The target was the LuxR family quorum sensing-dependent transcriptional regulator from Stappia indica.

Target sequence, possibly a single domain of the protein: MTTTLEAVPFEAIAETRSDPLARELYRAWRSRVALTNRERDCVAWAAEGKTEWESAAILGIAPRTVESHLIAARRKLNAANKVHLVAIAFRLGLIG

Starting nanobody, numbered sequentially rather than by an antibody scheme: QVQLQESGGGLVQAGGSLRLSCTVSGRTIDIGFLGWFRQAAGKGREFVAAMFGGGDFTYHTDSVKGRFTISKDSAKNTMYLQMNSLKPEDTAVYYCAHGRVVSGSDVYIRVDNWGQGTQVTVSS

This is the structural model for those sequences.
């Protein structure tokens, strides 16, 4: 009997990662997800440990513009927070 | 506790339309993965359509592309599946699902909760 964290036929978390339905959706999403150059830059500097203010100084833009780029990137990657955003972006090869 | 309630299923003639609704309680639909799956009699559950609650990503499987449209209404915390040009092959129990993108050793999608299902029957 397979124990699950979600209600797909393959319910265990490891089985969910192997789930053909979840993998098909992931491939479709992965093939379409893209960050603009500025979004990527902002995420990359966040990954280097920079604050939004520091990133803004490096990039030559306003801190609120960095914030907007990070918000847009979080929406595109369905990230819960900045740490999650950086992790997803890195693993997908969108930064790094 | 997150709960998903489907409605809007029924019997319809081929070529007709239905709109399924999925109302979510216990969690905002504006975060995470939202999806519709279906299961025809004697077959496995298959993916139909999905969207992120917080972004512009949507995806429809090839067999429904152009005929079905997933959407949401954040004020009602409700997801929809508009089904047009229905065919007998669309006959199935339709399930809504809520989940998330998970980042661990790789990135994947995990379905956390399922609705109870609503029957859609398309007659010739």
């Amino acid at each position: 009997m397979t124990t699950t964290l979600e209600a797909v036929p393959f319910e265990a978390i490891a089985e969910t990662r192997s789930d053909p339905l979840a993998r098909e959706l992931y491939r479709a999403w992965r093939s379409r997800v893209a960050l603009t150059n500025r979004e990527r830059d902002c995420v990359a500097w966040a990954a280097e440990g920079k604050t939004e203010w520091e990133s803004a100084a490096i990039l030559g833009i306003a801190p609120r513009t960095v914030e907007s780029h990070l918000i847009a990137a979080r929406r595109k990657l369905n990230a819960a927070n900045k740490v999650h955003l950086v992790a997803i972006a890195f693993r997908l090869g969108l930064i790094g | 506790q997150v709960q998903l309630q489907e409605s809007g299923g029924g019997l319809v003639q081929a070529g007709g339309s239905l709109r399924l609704s999925c109302t979510v309680s216990g969690r905002t639909i504006d975060i995470g993965f939202l999806g519709w799956f279906r299961q025809a009699a004697g077959k496995g559950r298959e993916f139909v359509a999905a969207m992120f609650g917080g972004g512009d990503f949507t995806y429809h499987t090839d067999s429904v592309k152009g005929r079905f449209t997933i959407s949401k209404d954040s004020a009602k915390n409700t997801m929809y599946l508009q089904m047009n040009s229905l065919k007998p092959e669309d006959t199935a129990v339709y399930y809504c699902a809520h989940g998330r993108v998970v980042s661990g050793s790789d990135v994947y999608i995990r379905v956390d909760n399922w609705g109870q299902g609503t029957q859609v029957t398309v007659s010739s």

Binding was never measured, and every structure and outcome described here was a computed prediction.

## Step 1: Gly32→Arg

Gly32, in the binder's CDR1, made a backbone hydrogen bond to target Asn78. The predicted call on Gly32→Arg was worse than the starting design, which remained the current lead. The variant could not be placed on the target with confidence. A long, charged side chain may have been hard to accommodate where the backbone approached so closely.

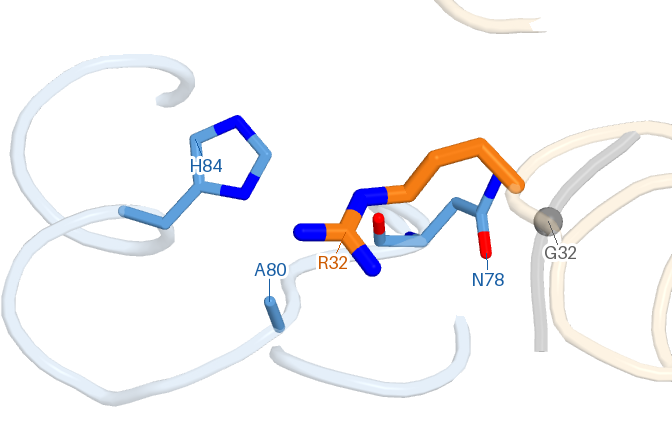
Gly32→Arg laid onto the lead's pose, with the old residue in gray, the new in orange, and target Asn78, Ala80 and His84 in blue. Only one of the repeated predictions is pictured each time, with dashes for its possible hydrogen bonds; some don't hold up in repeat predictions, and the text doesn't count them.

## Step 2: Gly54→Asn/Tyr59→Phe

In CDR2, the backbone of Gly54 hydrogen-bonded to target Arg75, while Tyr59 hydrogen-bonded to target Glu24 and rested against Leu25 and Ala28. Once Gly54→Asn/Tyr59→Phe was introduced, binding was expected to decrease relative to the current lead. No reliable pose emerged. The loss of either glycine's flexibility or tyrosine's hydroxyl could have been responsible.

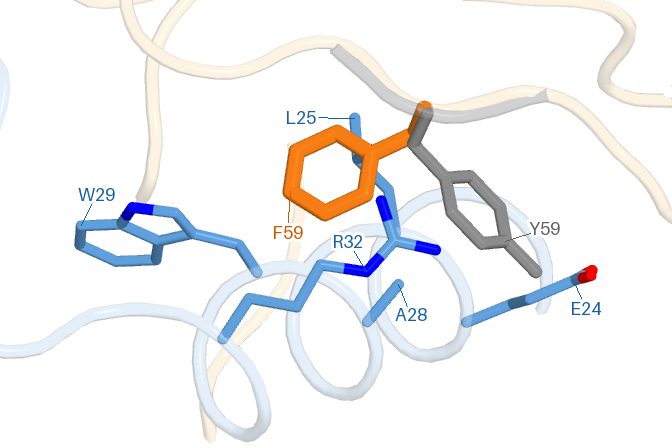
Tyr59→Phe overlaid on the lead's pose, beside target Glu24, Leu25 and Ala28.

## Step 3: Ser105→Gly/Asp112→Leu

In CDR3, Ser105 hydrogen-bonded to target Arg17, whereas Asp112 had no lasting contact with the target. With Ser105→Gly/Asp112→Leu installed, the nanobody was predicted to be an inferior binder. Its placement was uncertain, and this step could not separate the removal of a hydroxyl from the exchange of a charge for a hydrophobic group.

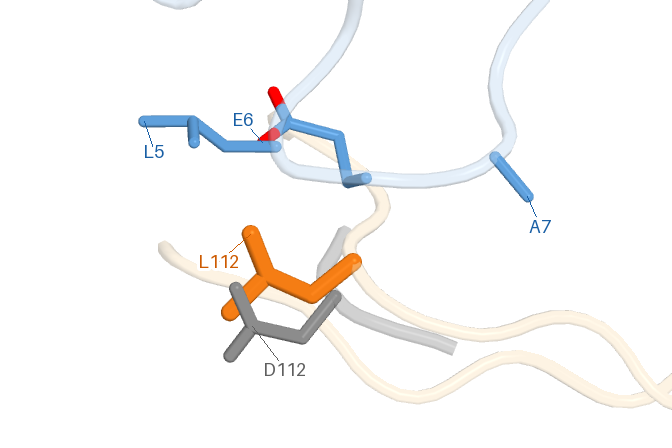
Asp112→Leu overlaid on the lead's pose, with target Leu5, Glu6 and Ala7.

## Step 4: Gly104→Leu/Asp106→Leu

The backbone of binder Gly104 hydrogen-bonded to target Arg91, and binder Asp106 only grazed target Arg17 and Arg91. Compared with the current lead, Gly104→Leu/Asp106→Leu produced looser predicted binding. The new contacts could not be established. Two bulky nonpolar residues may have distorted this stretch of CDR3, and a negative charge near two arginines was also lost.

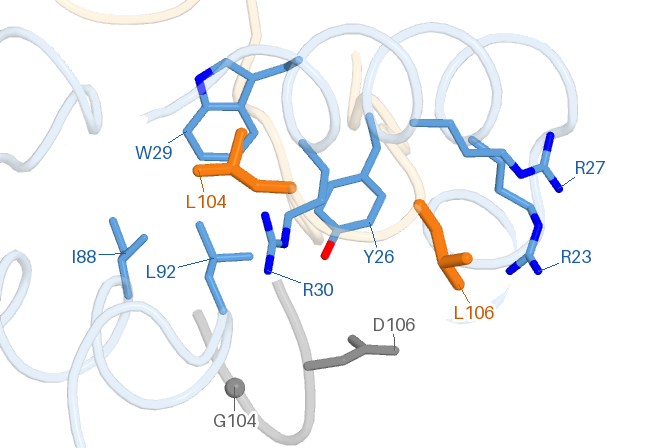
Gly104→Leu/Asp106→Leu superimposed on the lead's pose, with target Tyr26, Trp29, Ile88 and Leu92.

## Step 5: Gly32→Asp/Val107→Tyr

Val107 of CDR3 sat in a largely hydrophobic patch formed by target Tyr26, Trp29, Ile88, Arg91 and Leu92, and binder Gly32 made its backbone bond to target Asn78. Versus the current lead, Gly32→Asp/Val107→Tyr was predicted to bind worse. There was no dependable pose. Tyrosine may have been too large for the patch, although the aspartate could equally have caused the decline.

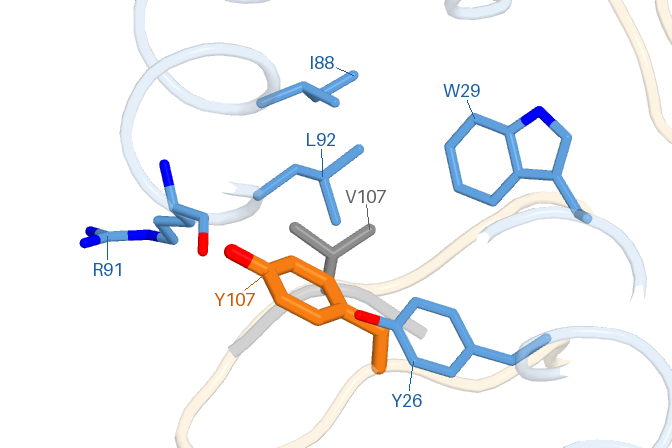
Val107→Tyr on the lead's pose, among target Tyr26, Trp29, Ile88, Arg91 and Leu92.

## Step 6: Ser103→Asn

Ser103, in CDR3, formed a hydrogen bond with target Arg91. For Ser103→Asn, the computed verdict was worse. The variant's position on the target was unresolved. Asparagine can also form hydrogen bonds, so its larger polar group was perhaps a poor match for a site close to the nonpolar target residues Ala87 and Ile88.

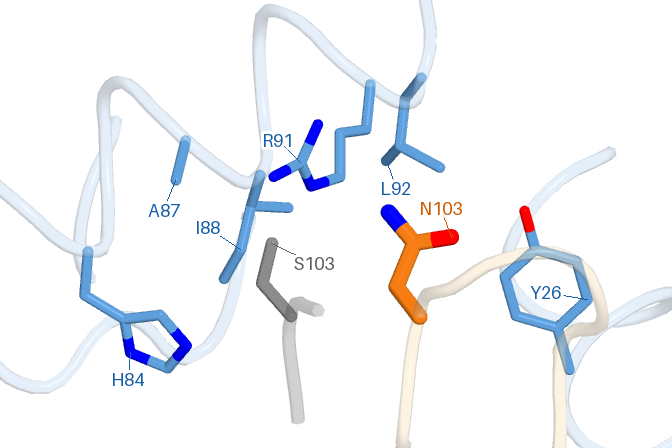
Ser103→Asn on the lead's pose, near target His84, Ala87, Ile88 and Arg91.

## Step 7: Tyr59→Phe

Tyr59→Phe, now made alone, removed the binder's hydroxyl near target Glu24 and kept the ring that lay against Leu25 and Ala28. Once this change was made, binding was expected to fall below that of the current lead. Although no trustworthy pose was obtained, the result suggested that the hydrogen bond to Glu24 mattered in the starting design.

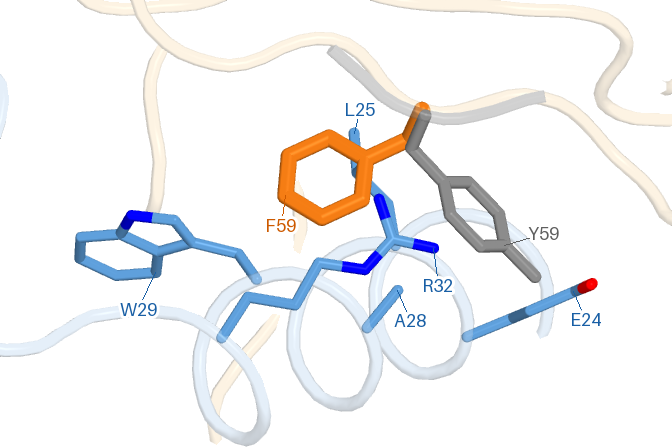
Tyr59→Phe laid onto the lead's pose, with target Glu24, Leu25, Ala28, Trp29 and Arg32.

## Step 8: Ser105→Gly

Ser105→Gly, also tested alone, deleted the CDR3 side chain at a position that hydrogen-bonded to target Arg17. With glycine installed, the design was modelled as an inferior binder. Its contacts were uncertain, but a lost hydrogen bond or a floppier loop could explain the result. This substitution might therefore have accounted for the decline in step 3.

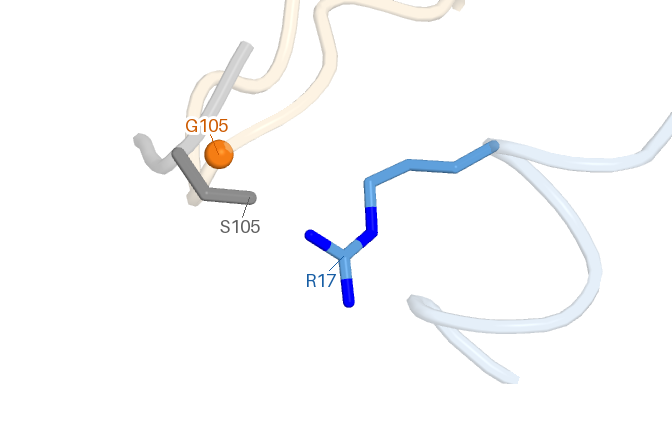
Ser105→Gly overlaid on the lead's pose, next to target Arg17.

## Step 9: Gly32→Asp/Val107→Ile

This pair revisited binder Gly32, the partner of target Asn78, and binder Val107, in the patch around target Trp29 and Ile88. Compared with the current lead, Gly32→Asp/Val107→Ile gave looser computed binding, with no settled pose. Isoleucine adds only one carbon to valine, so suspicion fell on the aspartate shared with step 5, but neither substitution was isolated.

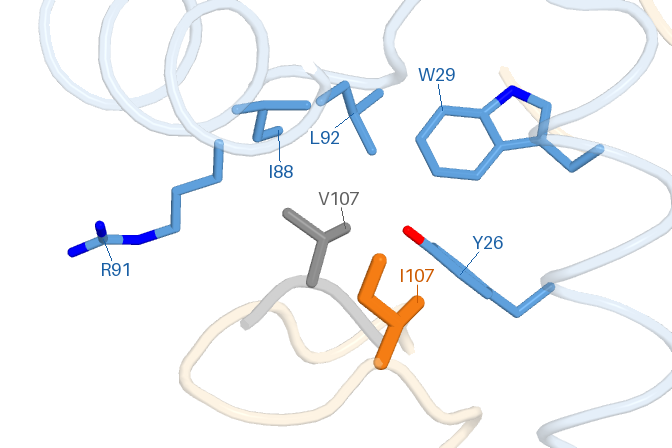
Val107→Ile superimposed on the lead's pose, among target Tyr26, Trp29, Ile88, Arg91 and Leu92.

## Step 10: Tyr108→Lys

Tyr108, in CDR3, lay against target Ile13 and Arg17. Versus the current lead, Tyr108→Lys was expected to bind worse. The variant could not be positioned reliably. Lysine probably suited the site poorly because it replaced a flat ring, which can stack against arginine, with a flexible chain bearing the same charge as Arg17.

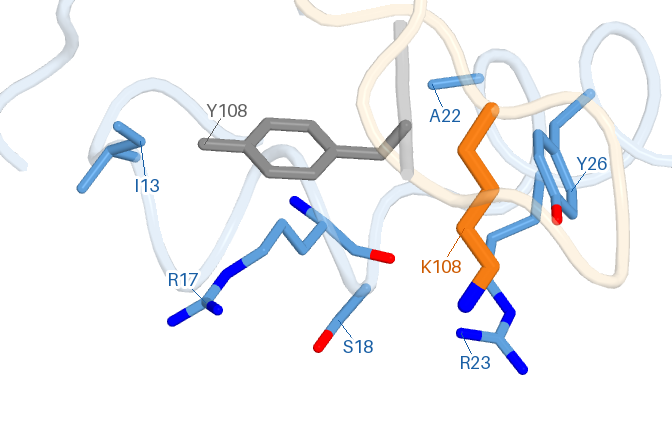
Tyr108→Lys on the lead's pose, near target Ile13, Arg17, Ala22 and Tyr26.

## Step 11: Ser103→Pro

Ser103→Pro put a cyclic residue in place of the binder serine that hydrogen-bonded to target Arg91. The predicted call was worse, and the starting design was still the current lead. No clear pose was available. Proline restricts the backbone and lacks an amide hydrogen, either of which might have disturbed the shape of CDR3.

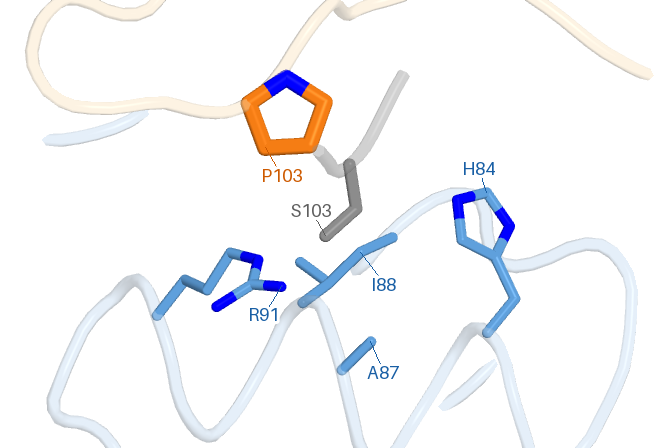
Ser103→Pro overlaid on the lead's pose, with target His84, Ala87, Ile88 and Arg91.

## Step 12: Ser103→Val

Ser103→Val exchanged the same serine, the partner of target Arg91, for a small, branched, nonpolar residue. Once valine was in place, binding was expected to increase, and this variant became the current lead.

Val103 nestled against target Ala87 and Ile88, and the binder shifted on the target. Binder Ile31 came into contact with target Asn78, the backbone of binder Gly54 hydrogen-bonded to that same asparagine, and binder Asp106 gained a hydrogen bond to target Tyr26. The contact between binder Arg110 and target Thr16 was lost.

The serine's hydrogen bond was evidently replaceable. The site seemed to favor compact hydrophobic packing, which valine could supply without the polarity of asparagine or the backbone constraint of proline.

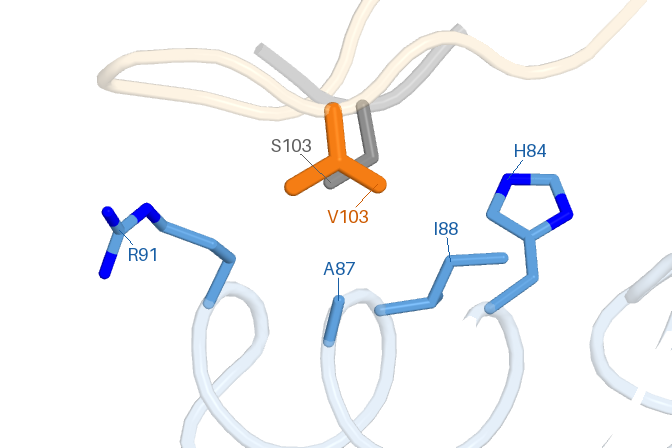
Ser103→Val beside target His84, Ala87, Ile88 and Arg91.

## Step 13: Gly32→Met/Tyr108→Phe

In the new lead, Tyr108 both leaned on target Arg17 and hydrogen-bonded to it, while binder Gly32 retained its backbone bond to target Asn78. With Gly32→Met/Tyr108→Phe installed, the nanobody was predicted to be a far inferior binder. Its pose was indeterminate. Added bulk at position 32, the missing hydroxyl at 108, or both could have been the cause.

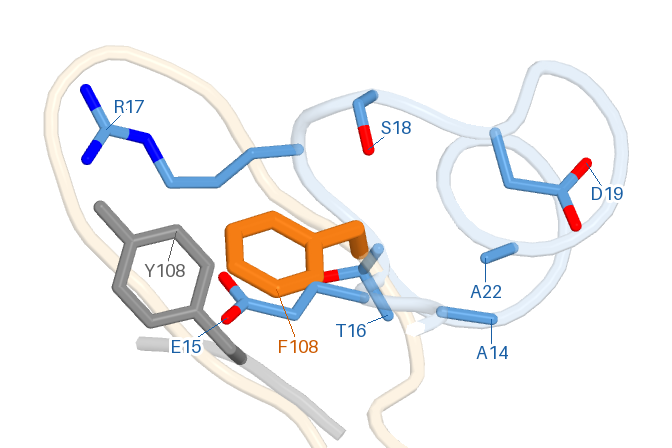
Tyr108→Phe laid onto the lead's pose, near target Thr16, Arg17, Ser18 and Asp19.

## Step 14: Tyr108→Arg

Tyr108→Arg changed only the binder's aromatic partner for target Arg17. Compared with the current lead, it produced much looser predicted binding. No contacts could be assigned with confidence, but the result echoed that of lysine in step 10. Both substitutions removed the ring and probably brought a positive charge close to the target's arginine.

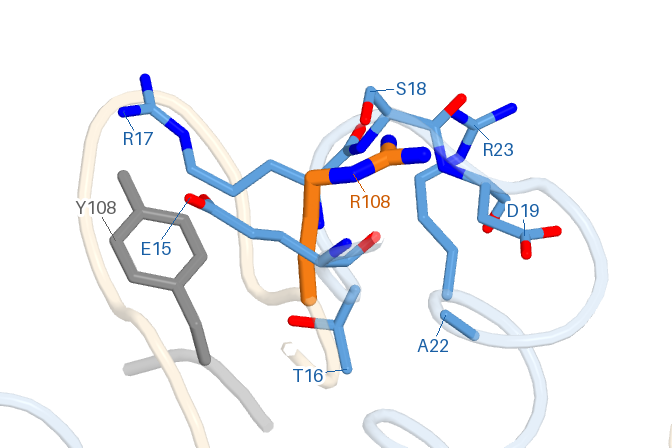
Tyr108→Arg on the lead's pose, with target Glu15, Arg17, Asp19 and Arg23.

## Step 15: Gly32→Ser/Tyr59→Thr

Binder Tyr59 lay across target Glu24, Leu25 and Ala28 and hydrogen-bonded to the glutamate, and binder Gly32 engaged target Asn78. Versus the current lead, Gly32→Ser/Tyr59→Thr was modelled as binding far worse. The resulting pose was doubtful. Threonine was probably too short to cover the surface reached by tyrosine, although the serine may also have contributed.

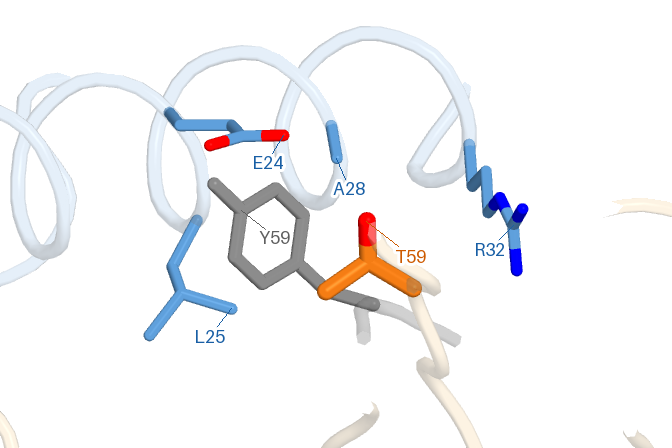
Tyr59→Thr with target Glu24, Leu25, Ala28 and Arg32.

## Step 16: Val111→Arg

Val111, late in CDR3, made only glancing contact with target Ala12 and Ala14. The computed verdict on Val111→Arg was far worse. The variant had no reliable placement, and the valine's sparse contacts did not explain so large an effect.

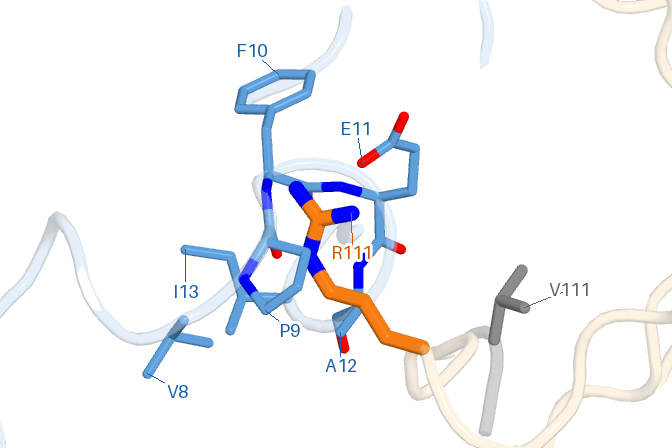
Val111→Arg overlaid on the lead's pose, alongside target residues Val8 through Ile13.

## Step 17: Gly54→Arg/Tyr108→Gly

The backbone of binder Gly54 hydrogen-bonded to target Asn78, and binder Tyr108 engaged target Arg17. Once Gly54→Arg/Tyr108→Gly was introduced, binding was expected to drop sharply relative to the current lead. The pose was unresolved. The pair stripped away the tyrosine side chain and may have placed a positive charge near target Arg75, but the two effects could not be separated.

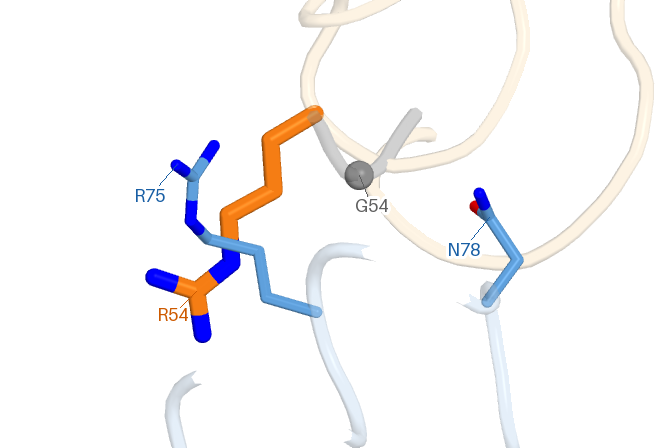
Gly54→Arg superimposed on the lead's pose, near target Arg75 and Asn78.

## Step 18: Gly55→Phe

Gly55, in CDR2, just brushed target Arg75. With Gly55→Phe installed, the design was predicted to be a much poorer binder. No credible pose was found, and the original contact offered little explanation. This glycine-rich turn may have required a backbone conformation, or a close approach, that phenylalanine could not adopt.

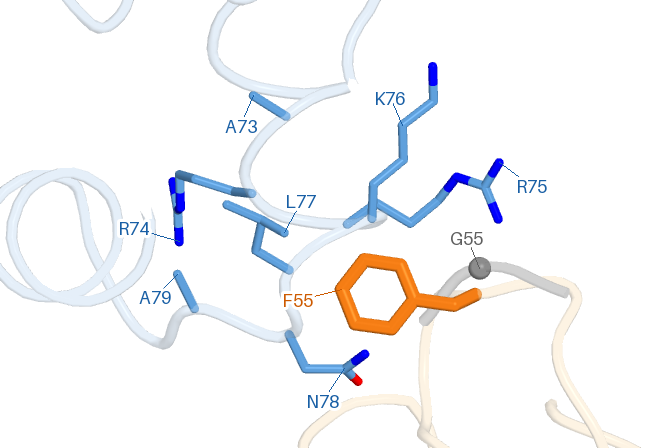
Gly55→Phe on the lead's pose, beside target Arg74, Arg75, Lys76 and Asn78.

## Step 19: Phe33→Val/Leu34→Met

In CDR1, Phe33 rested on target Leu25, while Leu34 made no persistent contact with the target. Compared with the current lead, Phe33→Val/Leu34→Met produced much tighter predicted binding, and both substitutions were kept.

Val33 touched target Asn78 as well as Leu25, whereas Met34 still had no steady partner on the target. The pose shifted again. In the binder's framework, Phe37 and Arg45 gained contact with target Leu21, and Phe47 gave up Leu21 while gaining target Glu24. Binder Ile31 parted from target Asn78, as did binder Ala50 from target Leu25.

A smaller side chain at position 33 may have let the nanobody settle differently against the target helix, and methionine may have adjusted the packing beneath CDR1. Neither substitution was tested alone, so the gain could be credited only to the pair.

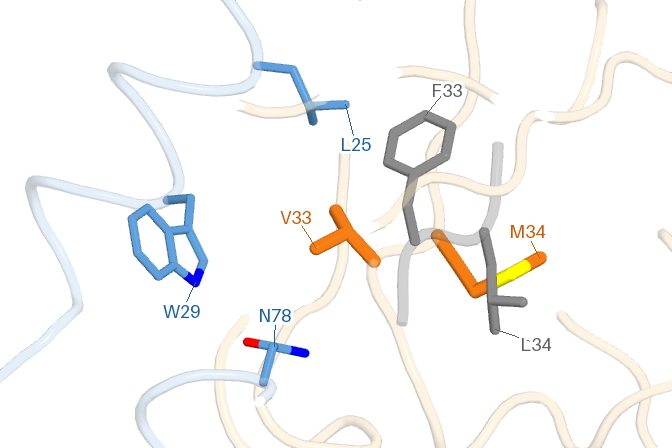
Phe33→Val/Leu34→Met with target Leu25, Trp29 and Asn78.

## The final design

The best design overall carried Phe33→Val/Leu34→Met/Ser103→Val. It was predicted to bind far better than the starting nanobody, although its interface was modelled with only moderate confidence.

Final sequence: QVQLQESGGGLVQAGGSLRLSCTVSGRTIDIGVMGWFRQAAGKGREFVAAMFGGGDFTYHTDSVKGRFTISKDSAKNTMYLQMNSLKPEDTAVYYCAHGRVVVGSDVYIRVDNWGQGTQVTVSS

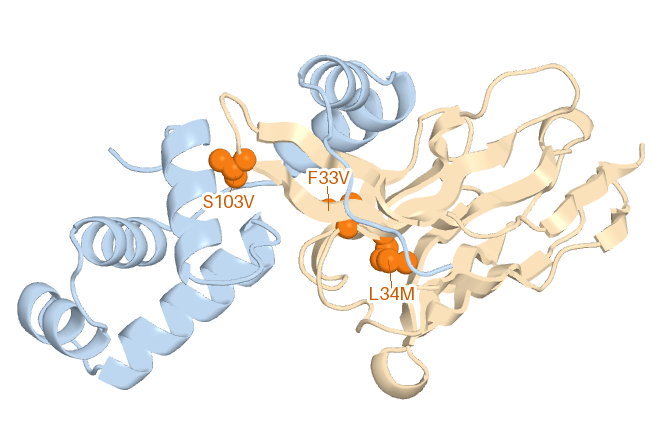
The final complex, with the target in pale blue, the binder in pale orange and the side chains that differ from the start as orange spheres.

## What the predictions favored

The predictions favored a binder that covered two neighboring, largely hydrophobic helical surfaces. Binder Val33, Phe37, Arg45, Phe47, Phe52, Phe57, Tyr59, Ile109 and Trp114 lined the target helix bearing Leu21, Leu25, Ala28, Trp29 and Arg32. Binder Val101, Val103 and Val107 covered the patch running from target Trp29 to Ala87, Ile88 and Leu92. A compact, branched, nonpolar side chain was preferred at position 103, and also at 33 when accompanied by Met34.

Polar contacts came largely from the binder's backbone: Gly32 and Gly53 to target Asn78, Gly53 to Arg75, Val101 to His84, and Gly104 to Arg91. Binder Asp56 added a salt bridge to target Arg75. Single substitutions supported keeping Tyr108 against target Arg17. They also supported Tyr59 and Ser105, although the original hydrogen bonds of those two were not evident in the final model.

The predictions disfavored positive charge at binder positions 32, 108 and 111, asparagine or proline at 103, and a bulky ring at 55. Every variant that replaced Gly32, Gly54, Gly55 or Gly104 fared worse. Most of those carried a second substitution, but the pattern favored leaving these loop glycines in place.